# Fitting a nanobody to a MafI family immunity protein

A phenylalanine on a helix is the landmark of this binding site, which also offers tyrosines, a leucine and a scattering of acidic side chains. The target is a MafI family immunity protein from an unclassified Rhizobium, possibly a single domain of it. All structures and binding changes here are computed predictions, not measurements.

Target sequence: MTEIERKISLLAQSFSGKVEQCQIDFAIEYIRYGESRLAFETLCEYICEANADMNLEDFKLILSISYSGFELDPLILIYLAKLVRDVPNSPSA

Starting nanobody: QVQLVETGGGLVQPGGSLRLSCTASGFTSSIRAATWYRQAPGKQRELVAVIRIRYGSTNYTDSVRGRFTISRDNTKNMVYLQMNSLKPEDTAVYYCNVGDPNSWGQGTQVTVSS

The two are predicted to dock like this:
């Protein structure tokens, strides 16, 4: 599993319970067929459709994946930015 | 809502060919990819082929690579699956999808009998 694929899987886990699991599973299956960019884009679209709130760490993860070569449609990225809640990161305990 | 209609299935002998067609109608404002799936009796639906709409790039499950070709005719909003060198294990109902796991057509039956 590549680093970008690991990040996409982590992102999917962060949205369990906030996005329908069938949608998450549908998007992540694309990774197994060499379509990791499609998996990422599809997952991001589902996050937008669900209006799923996210913390700053989730958004940084999305940006990290996008800047690794899977650049998102700017309109999708703008929408995702509006879903960020300004919540401090919890320390690892 | 997107409505999907699959056509072109049929009964063929091993080694034969079929061409499946998918028509997507209704509101389709952000289709990024079209995919073909298949489902054999008693099995889970599996991805067969995918085409990225903007770039035309394609990918396939290993069992059909080199035998199946997904394509799109942008002027007709049509997606195709050309299936060559068909084998009995290709027998299934074939479905197209445009990115919504909750929106499926009736599918088209492909039967490859020896």
């Amino acid at each position: 599993m590549t680093e970008i694929e690991r990040k996409i899987s982590l992102l999917a886990q962060s949205f369990s319970g906030k996005v329908e699991q069938c949608q998450i599973d549908f998007a992540i299956e694309y990774i197994r067929y060499g379509e990791s960019r499609l998996a990422f884009e599809t997952l991001c679209e589902y996050i937008c459709e669900a209006n799923a709130d996210m913390n700053l760490e989730d958004f940084k993860l999305i940006l990290s994946i996008s800047y690794s070569g899977f650049e998102l449609d700017p309109l999708i990225l703008i929408y995702l930015a509006k879903l960020v809640r300004d919540v401090p990161n919890s320390p690892s305990a | 809502q997107v409505q999907l209609v699959e056509t072109g299935g049929g009964l063929v002998q091993p080694g034969g060919s079929l061409r499946l067609s998918c028509t997507a109608s209704g509101f389709t404002s952000s289709i990024r990819a079209a995919t073909w799936y298949r489902q054999a009796p008693g099995k889970q639906r599996e991805l067969v082929a995918v085409i990225r709409i903007r770039y035309g790039s394609t990918n396939y499950t290993d069992s059909v690579r080199g035998r199946f070709t997904i394509s799109r005719d942008n002027t007709k909003n049509m997606v195709y699956l050309q299936m060559n060198s068909l084998k009995p294990e290709d027998t299934a109902v074939y479905y197209c999808n445009v990115g919504d796991p909750n929106s499926w057509g009736q599918g088209t039956q492909v039967t490859v009998s020896s």

Residues are numbered sequentially along each chain, without an antibody scheme. At the start, the binder's framework residues Y37 and W104 and CDR3 residues N97 and P101 gather around that phenylalanine, target F26, while CDR1 and CDR2 face target E35, L38, E41 and E45. Each variant is compared with the parent sequence, meaning the best design so far.

## 1. R52S

Binder R52, in CDR2, rests on target L38 and forms a salt bridge with E41, but lies near the target's positive R37. Against the parent sequence, R52S is predicted to bind more strongly, and it is kept.

The serine only grazes target E35, yet its neighbors gain contacts: binder V50 with target Y30, binder Y55 with target R37, and binder S57 through a hydrogen bond to target E35. Relief from repulsion or crowding may outweigh the lost salt bridge.

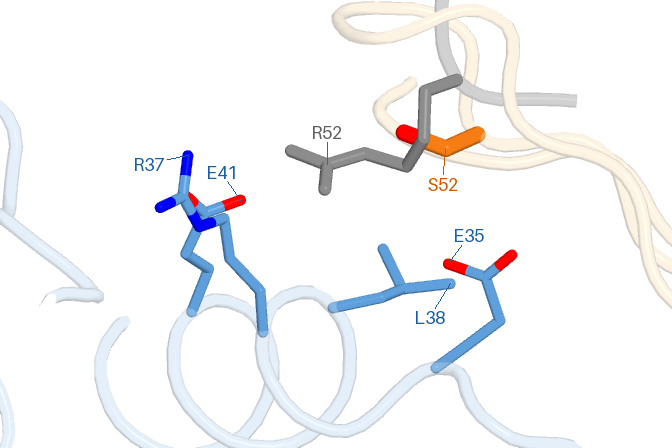
R52S, with the old side chain gray, the new one orange, and target E35, R37, L38 and E41 blue. The close-ups each come from a single predicted structure, whose polar contacts are dashed; the text follows the consensus of the predictions, so the two can differ.

## 2. V50H, S52M and G99L

In CDR2, V50 lies against target Y30 and S52 grazes target E35; in CDR3, G99 makes a backbone hydrogen bond to target Y46. Modeled together, the substitutions appear to impair binding severely.

No reliable bound arrangement emerges, so contacts cannot show which is responsible.

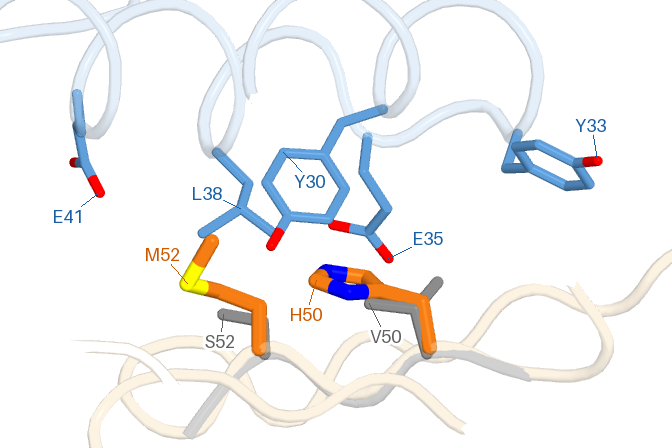
V50H and S52M laid onto the earlier pose, with target Y30, Y33, E35, L38 and E41.

## 3. R32L

Binder R32, in CDR1, forms a salt bridge with target E45. After R32L, the predicted interface is plausibly more stable, and the substitution carries forward.

Leucine nestles against target E41, T42 and E45. Glutamates have nonpolar stems beneath their charged tips, and covering these may be worth more than an exposed ion pair.

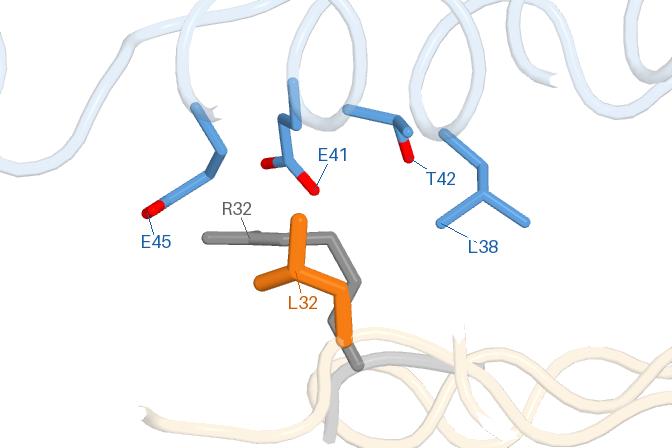
R32L with target L38, E41, T42 and E45.

## 4. S57L

Binder S57, in CDR2, hydrogen-bonds to target E35. Relative to the parent sequence, computed binding with S57L is far weaker.

Leucine finds no lasting contact with the target. It probably suffers both from its bulk and from having no side-chain donor for the carboxylate.

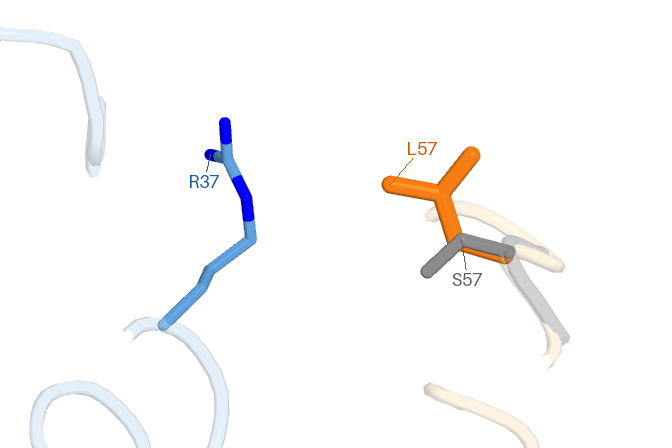
S57L with target R37, the old binder laid onto the new pose.

## 5. S57Q

Glutamine now replaces the same serine, the partner of target E35. In the model, S57Q appears to impair binding.

Glutamine hydrogen-bonds to E35 and leans against it, but other interactions disappear: binder V50 against target Y30, binder N59 against target Y33, and the hydrogen bond from binder Y55 to target R37. The longer side chain may displace the loop.

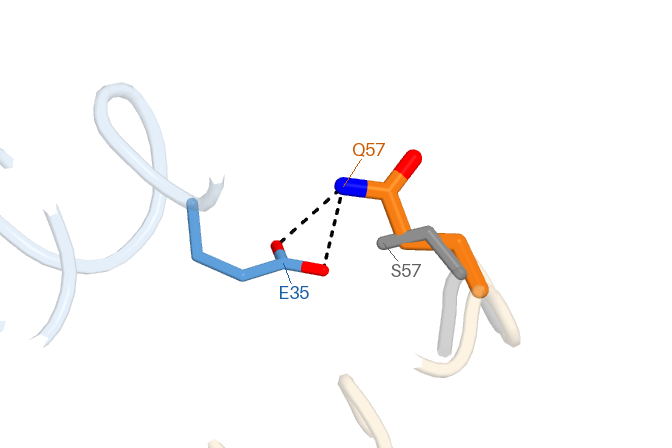
S57Q with target E35.

## 6. L32F

Binder L32 sits against target E41, T42 and E45. With L32F, the modeled interface is plausibly less stable.

Phenylalanine touches the same residues, so the contacts do not explain the difference. A rigid ring may simply fit less well.

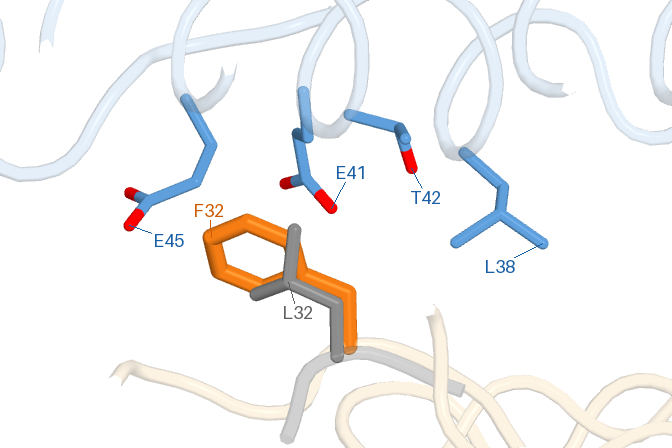
L32F with target L38, E41, T42 and E45.

## 7. S57D

Aspartate takes the place of binder S57, which hydrogen-bonds to target E35. Compared with the parent sequence, S57D gives weaker predicted binding.

The hydrogen bond gives way to neighboring negative charges, which likely repel. Binder Y55 also loses its hydrogen bond to target R37.

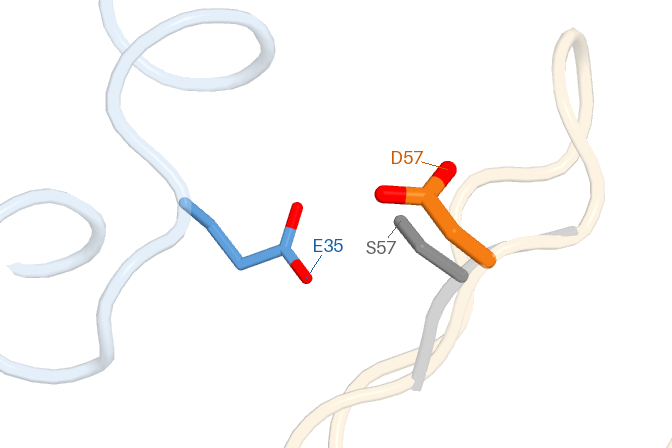
S57D with target E35.

## 8. S30R

Binder S30, in CDR1, has no persistent contact with the target. When S30R is modeled, it appears to enhance binding, and it joins the parent sequence.

Arginine lies along target E45 and forms salt bridges with E45 and D73. Its length and charge seem to recruit an acidic patch beyond serine's reach.

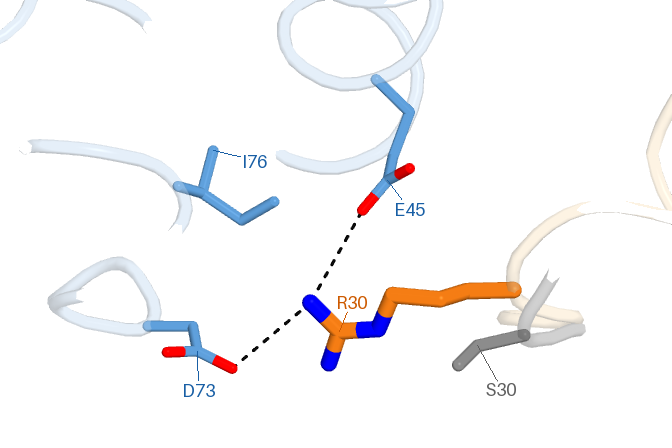
S30R with target E45, D73 and I76.

## 9. T58L, N59V and G99D

In CDR2, T58 brushes target E35, while N59 contacts target Y33 and E35, hydrogen-bonding to E35 and the Y33 backbone. Binder G99 has its backbone bond to target Y46. After these substitutions, the computed interface is plausibly far less stable.

Binder L58 makes no lasting contact, V59 keeps the packing without the hydrogen bonds, and D99 retains the backbone bond. Binder Y55 gains packing against target E41, while binder R30 loses it against target E45. The missing hydrogen bonds are a reasonable suspect, but no substitution is tested alone.

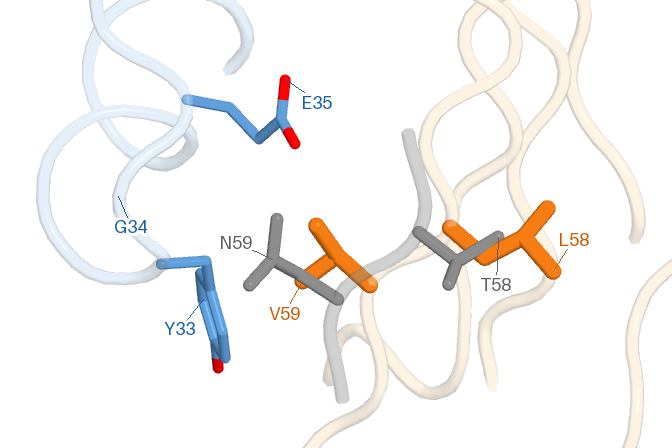
N59V and T58L with target Y33, G34 and E35.

## 10. R54K

Binder R54, in CDR2, forms a salt bridge with target E41. Against the parent sequence, R54K is predicted to be about equivalent, and it is not adopted here.

Lysine scarcely reaches E41, suggesting that this salt bridge contributes little.

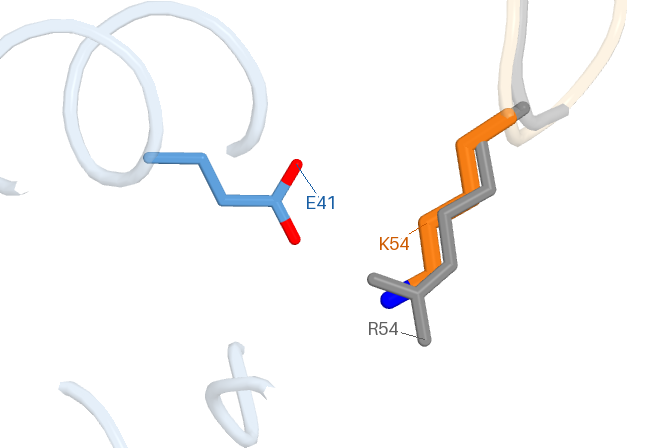
R54K with target E41.

## 11. S57T

This variant puts threonine in place of binder S57, still bonded to target E35. As modeled, S57T appears to leave binding essentially unaffected, so serine stays.

Threonine preserves the hydrogen bond. Taken with leucine, glutamine and aspartate, this suggests that a short, hydroxyl-bearing side chain suits the position.

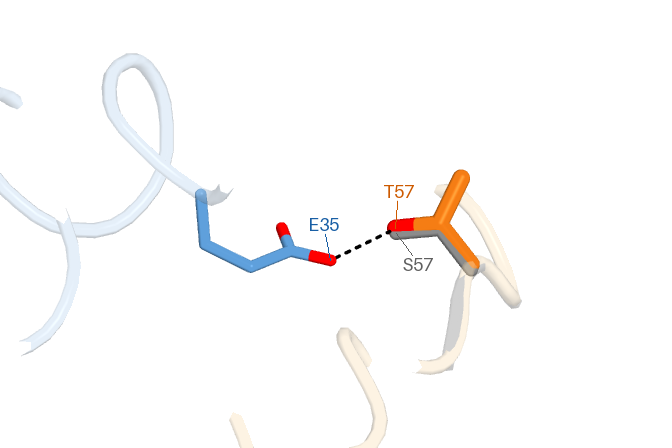
S57T with target E35.

## 12. S52H, R54K and Y55D

Within CDR2, S52 grazes target E35, R54 pairs with target E41, and Y55 rests on target R37 while hydrogen-bonding to R37 and E41. The predicted interface after these substitutions is plausibly far more stable, and all three carry forward.

Binder H52 hydrogen-bonds to target E35, whereas K54 and D55 have no steady partners. Binder L32 trades target T42 for L38, and framework L47 gains a backbone hydrogen bond to target Y33. Binder V50 leaves target Y30, and binder S57 loses its bond to E35.

Histidine may be the better partner for E35, since R54K alone changes little. Its effect cannot be separated from that of Y55D, however, or of the combination.

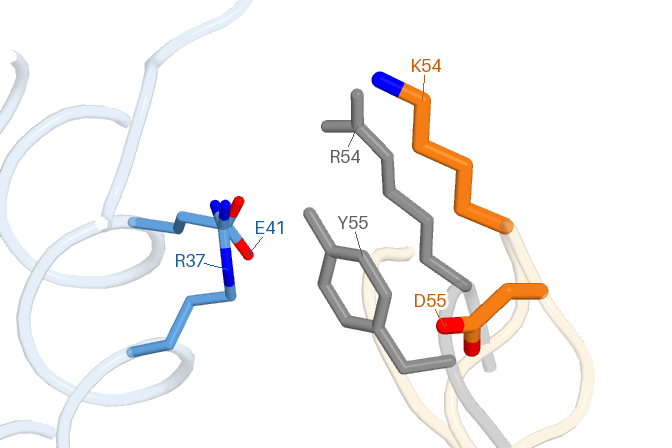
Y55D and R54K with target R37 and E41.

## 13. H52E

Binder H52 hydrogen-bonds to target E35. Set beside the parent sequence, H52E is expected to bind far more weakly.

The model yields no trustworthy pose. Repulsion from E35 is a likely cause, echoing S57D.

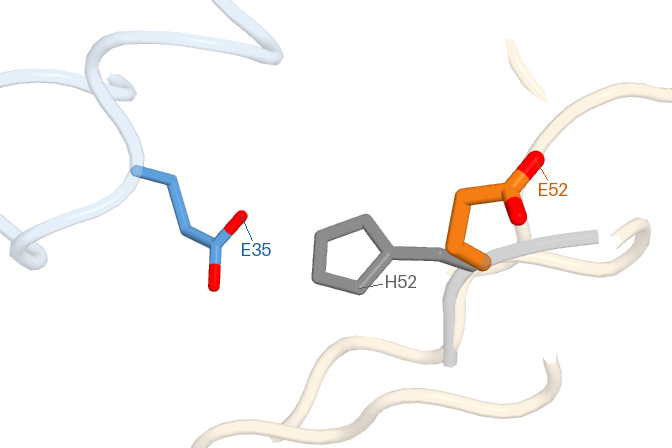
H52E laid onto the earlier pose, with target E35.

## 14. V50Y

Binder V50 now rests against target E35. The substitution modeled here is V50Y, and it appears to impair binding greatly.

Tyrosine contacts target E35 and L38 and hydrogen-bonds to E35, while binder H52 switches to target E41. Binder R30 loses target I76, and binder L32 loses target L38. The large ring seems to gain its contacts at its neighbors' expense.

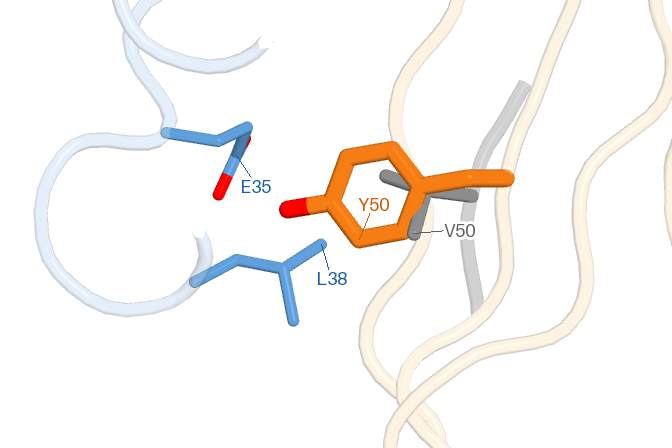
V50Y with target E35 and L38.

## 15. A33L

Binder A33, in CDR1, touches target L38. Following A33L, the modeled interface is plausibly much less stable.

Leucine reaches target Y30 as well as L38, but binder L32 loses its own contact with L38. There is probably little room here beyond a methyl group.

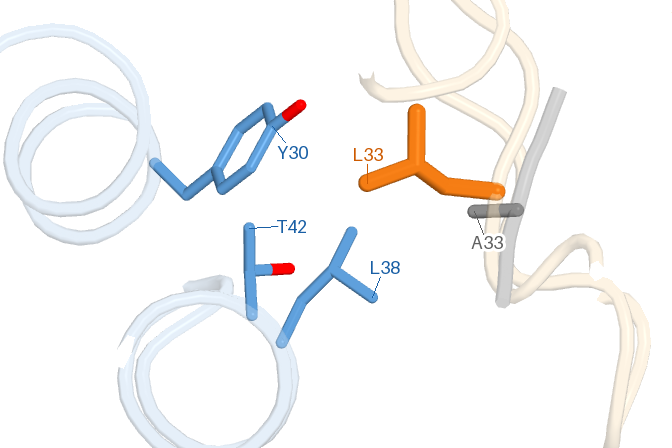
A33L with target Y30, L38 and T42.

## 16. V50K

Lysine replaces binder V50, next to target E35. Versus the parent sequence, predicted binding with V50K is far weaker.

Lysine lies against target E35 and L38 and even forms a salt bridge with E35, but binder H52 is again diverted to target E41. As with tyrosine, a larger residue apparently disrupts the histidine's pairing, and complementary charge does not compensate.

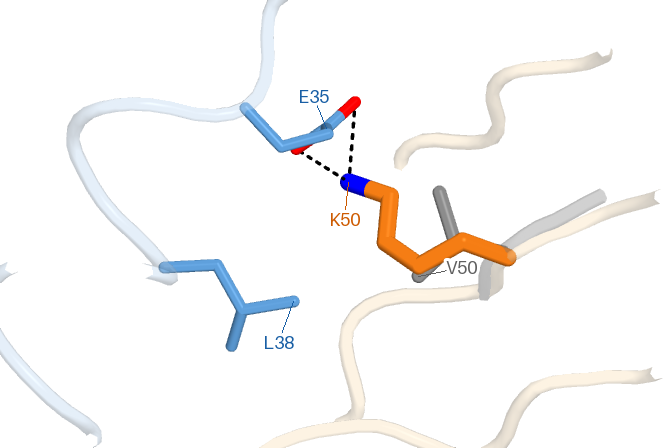
V50K with target E35 and L38.

## 17. A33M, N59M and P101I

Binder A33 touches target L38, binder N59 hydrogen-bonds to target E35 and the Y33 backbone, and P101 in CDR3 sits on target C22, Q23 and F26. With these substitutions, the computed interface is plausibly far less stable.

The pose shifts: M33 meets target F26 and T42, M59 keeps only packing against target E35, and I101 moves to target D25 and E29. Despite new contacts elsewhere, binder R30 loses both salt bridges and its contact with target I76. Added bulk may force the move, though no single substitution can be blamed.

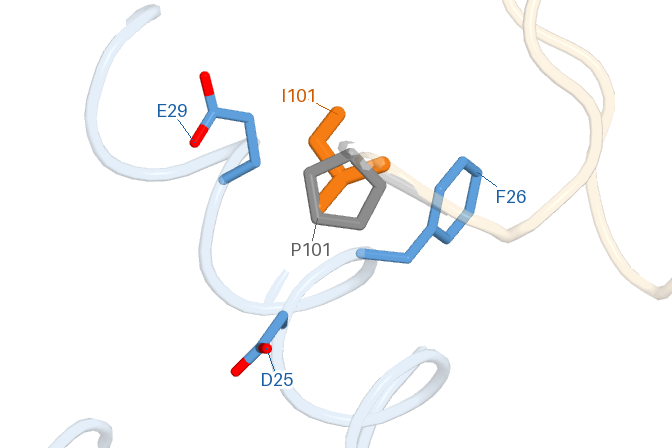
P101I with target D25, F26 and E29, the old binder laid onto the new pose.

## What this target wants from a binder

The best design is variant 12, which differs from the start by S30R, R32L, R52H, R54K and Y55D. It is predicted to bind far better than the starting nanobody, with a confidently modeled interface.

Final sequence: QVQLVETGGGLVQPGGSLRLSCTASGFTSRILAATWYRQAPGKQRELVAVIHIKDGSTNYTDSVRGRFTISRDNTKNMVYLQMNSLKPEDTAVYYCNVGDPNSWGQGTQVTVSS

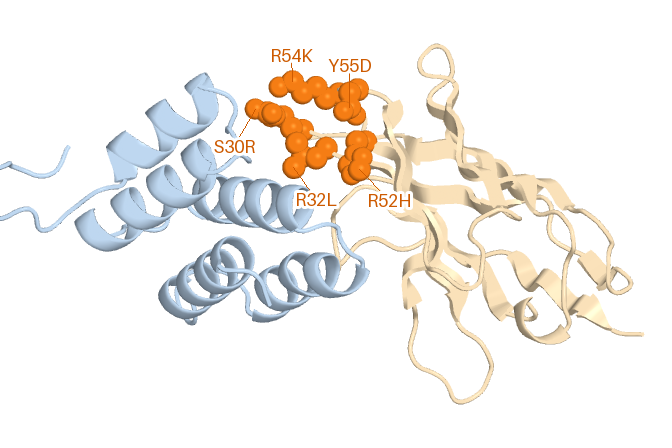
The final complex, with the target pale blue, the binder pale orange, and side chains that differ from the start as orange spheres.

The predictions favor a design that retains its nonpolar core: binder Y37, P101 and W104 around target F26, and binder L47 on target Y30 and Y33. Binder G99 and N102 add hydrogen bonds to target Y46 and E20, respectively. None of these positions is varied alone, so their importance is inferred from the structure.

In CDR1, the predictions favor a long, positive side chain at 30 for target E45 and D73, leucine over arginine or phenylalanine at 32, and a small residue at 33 against target L38. In CDR2, they favor surrounding target E35 with compact valine at 50 and hydrogen-bond donors, histidine at 52 and asparagine at 59. Serine or threonine suits 57, at least before histidine arrives, while 54 and 55 need no lasting target contact.

They disfavor acidic residues at binder positions 52 and 57, beside target E35, and extra bulk at 33, 50 or 57. At this site, a new contact often fails to repay the disturbance it causes nearby.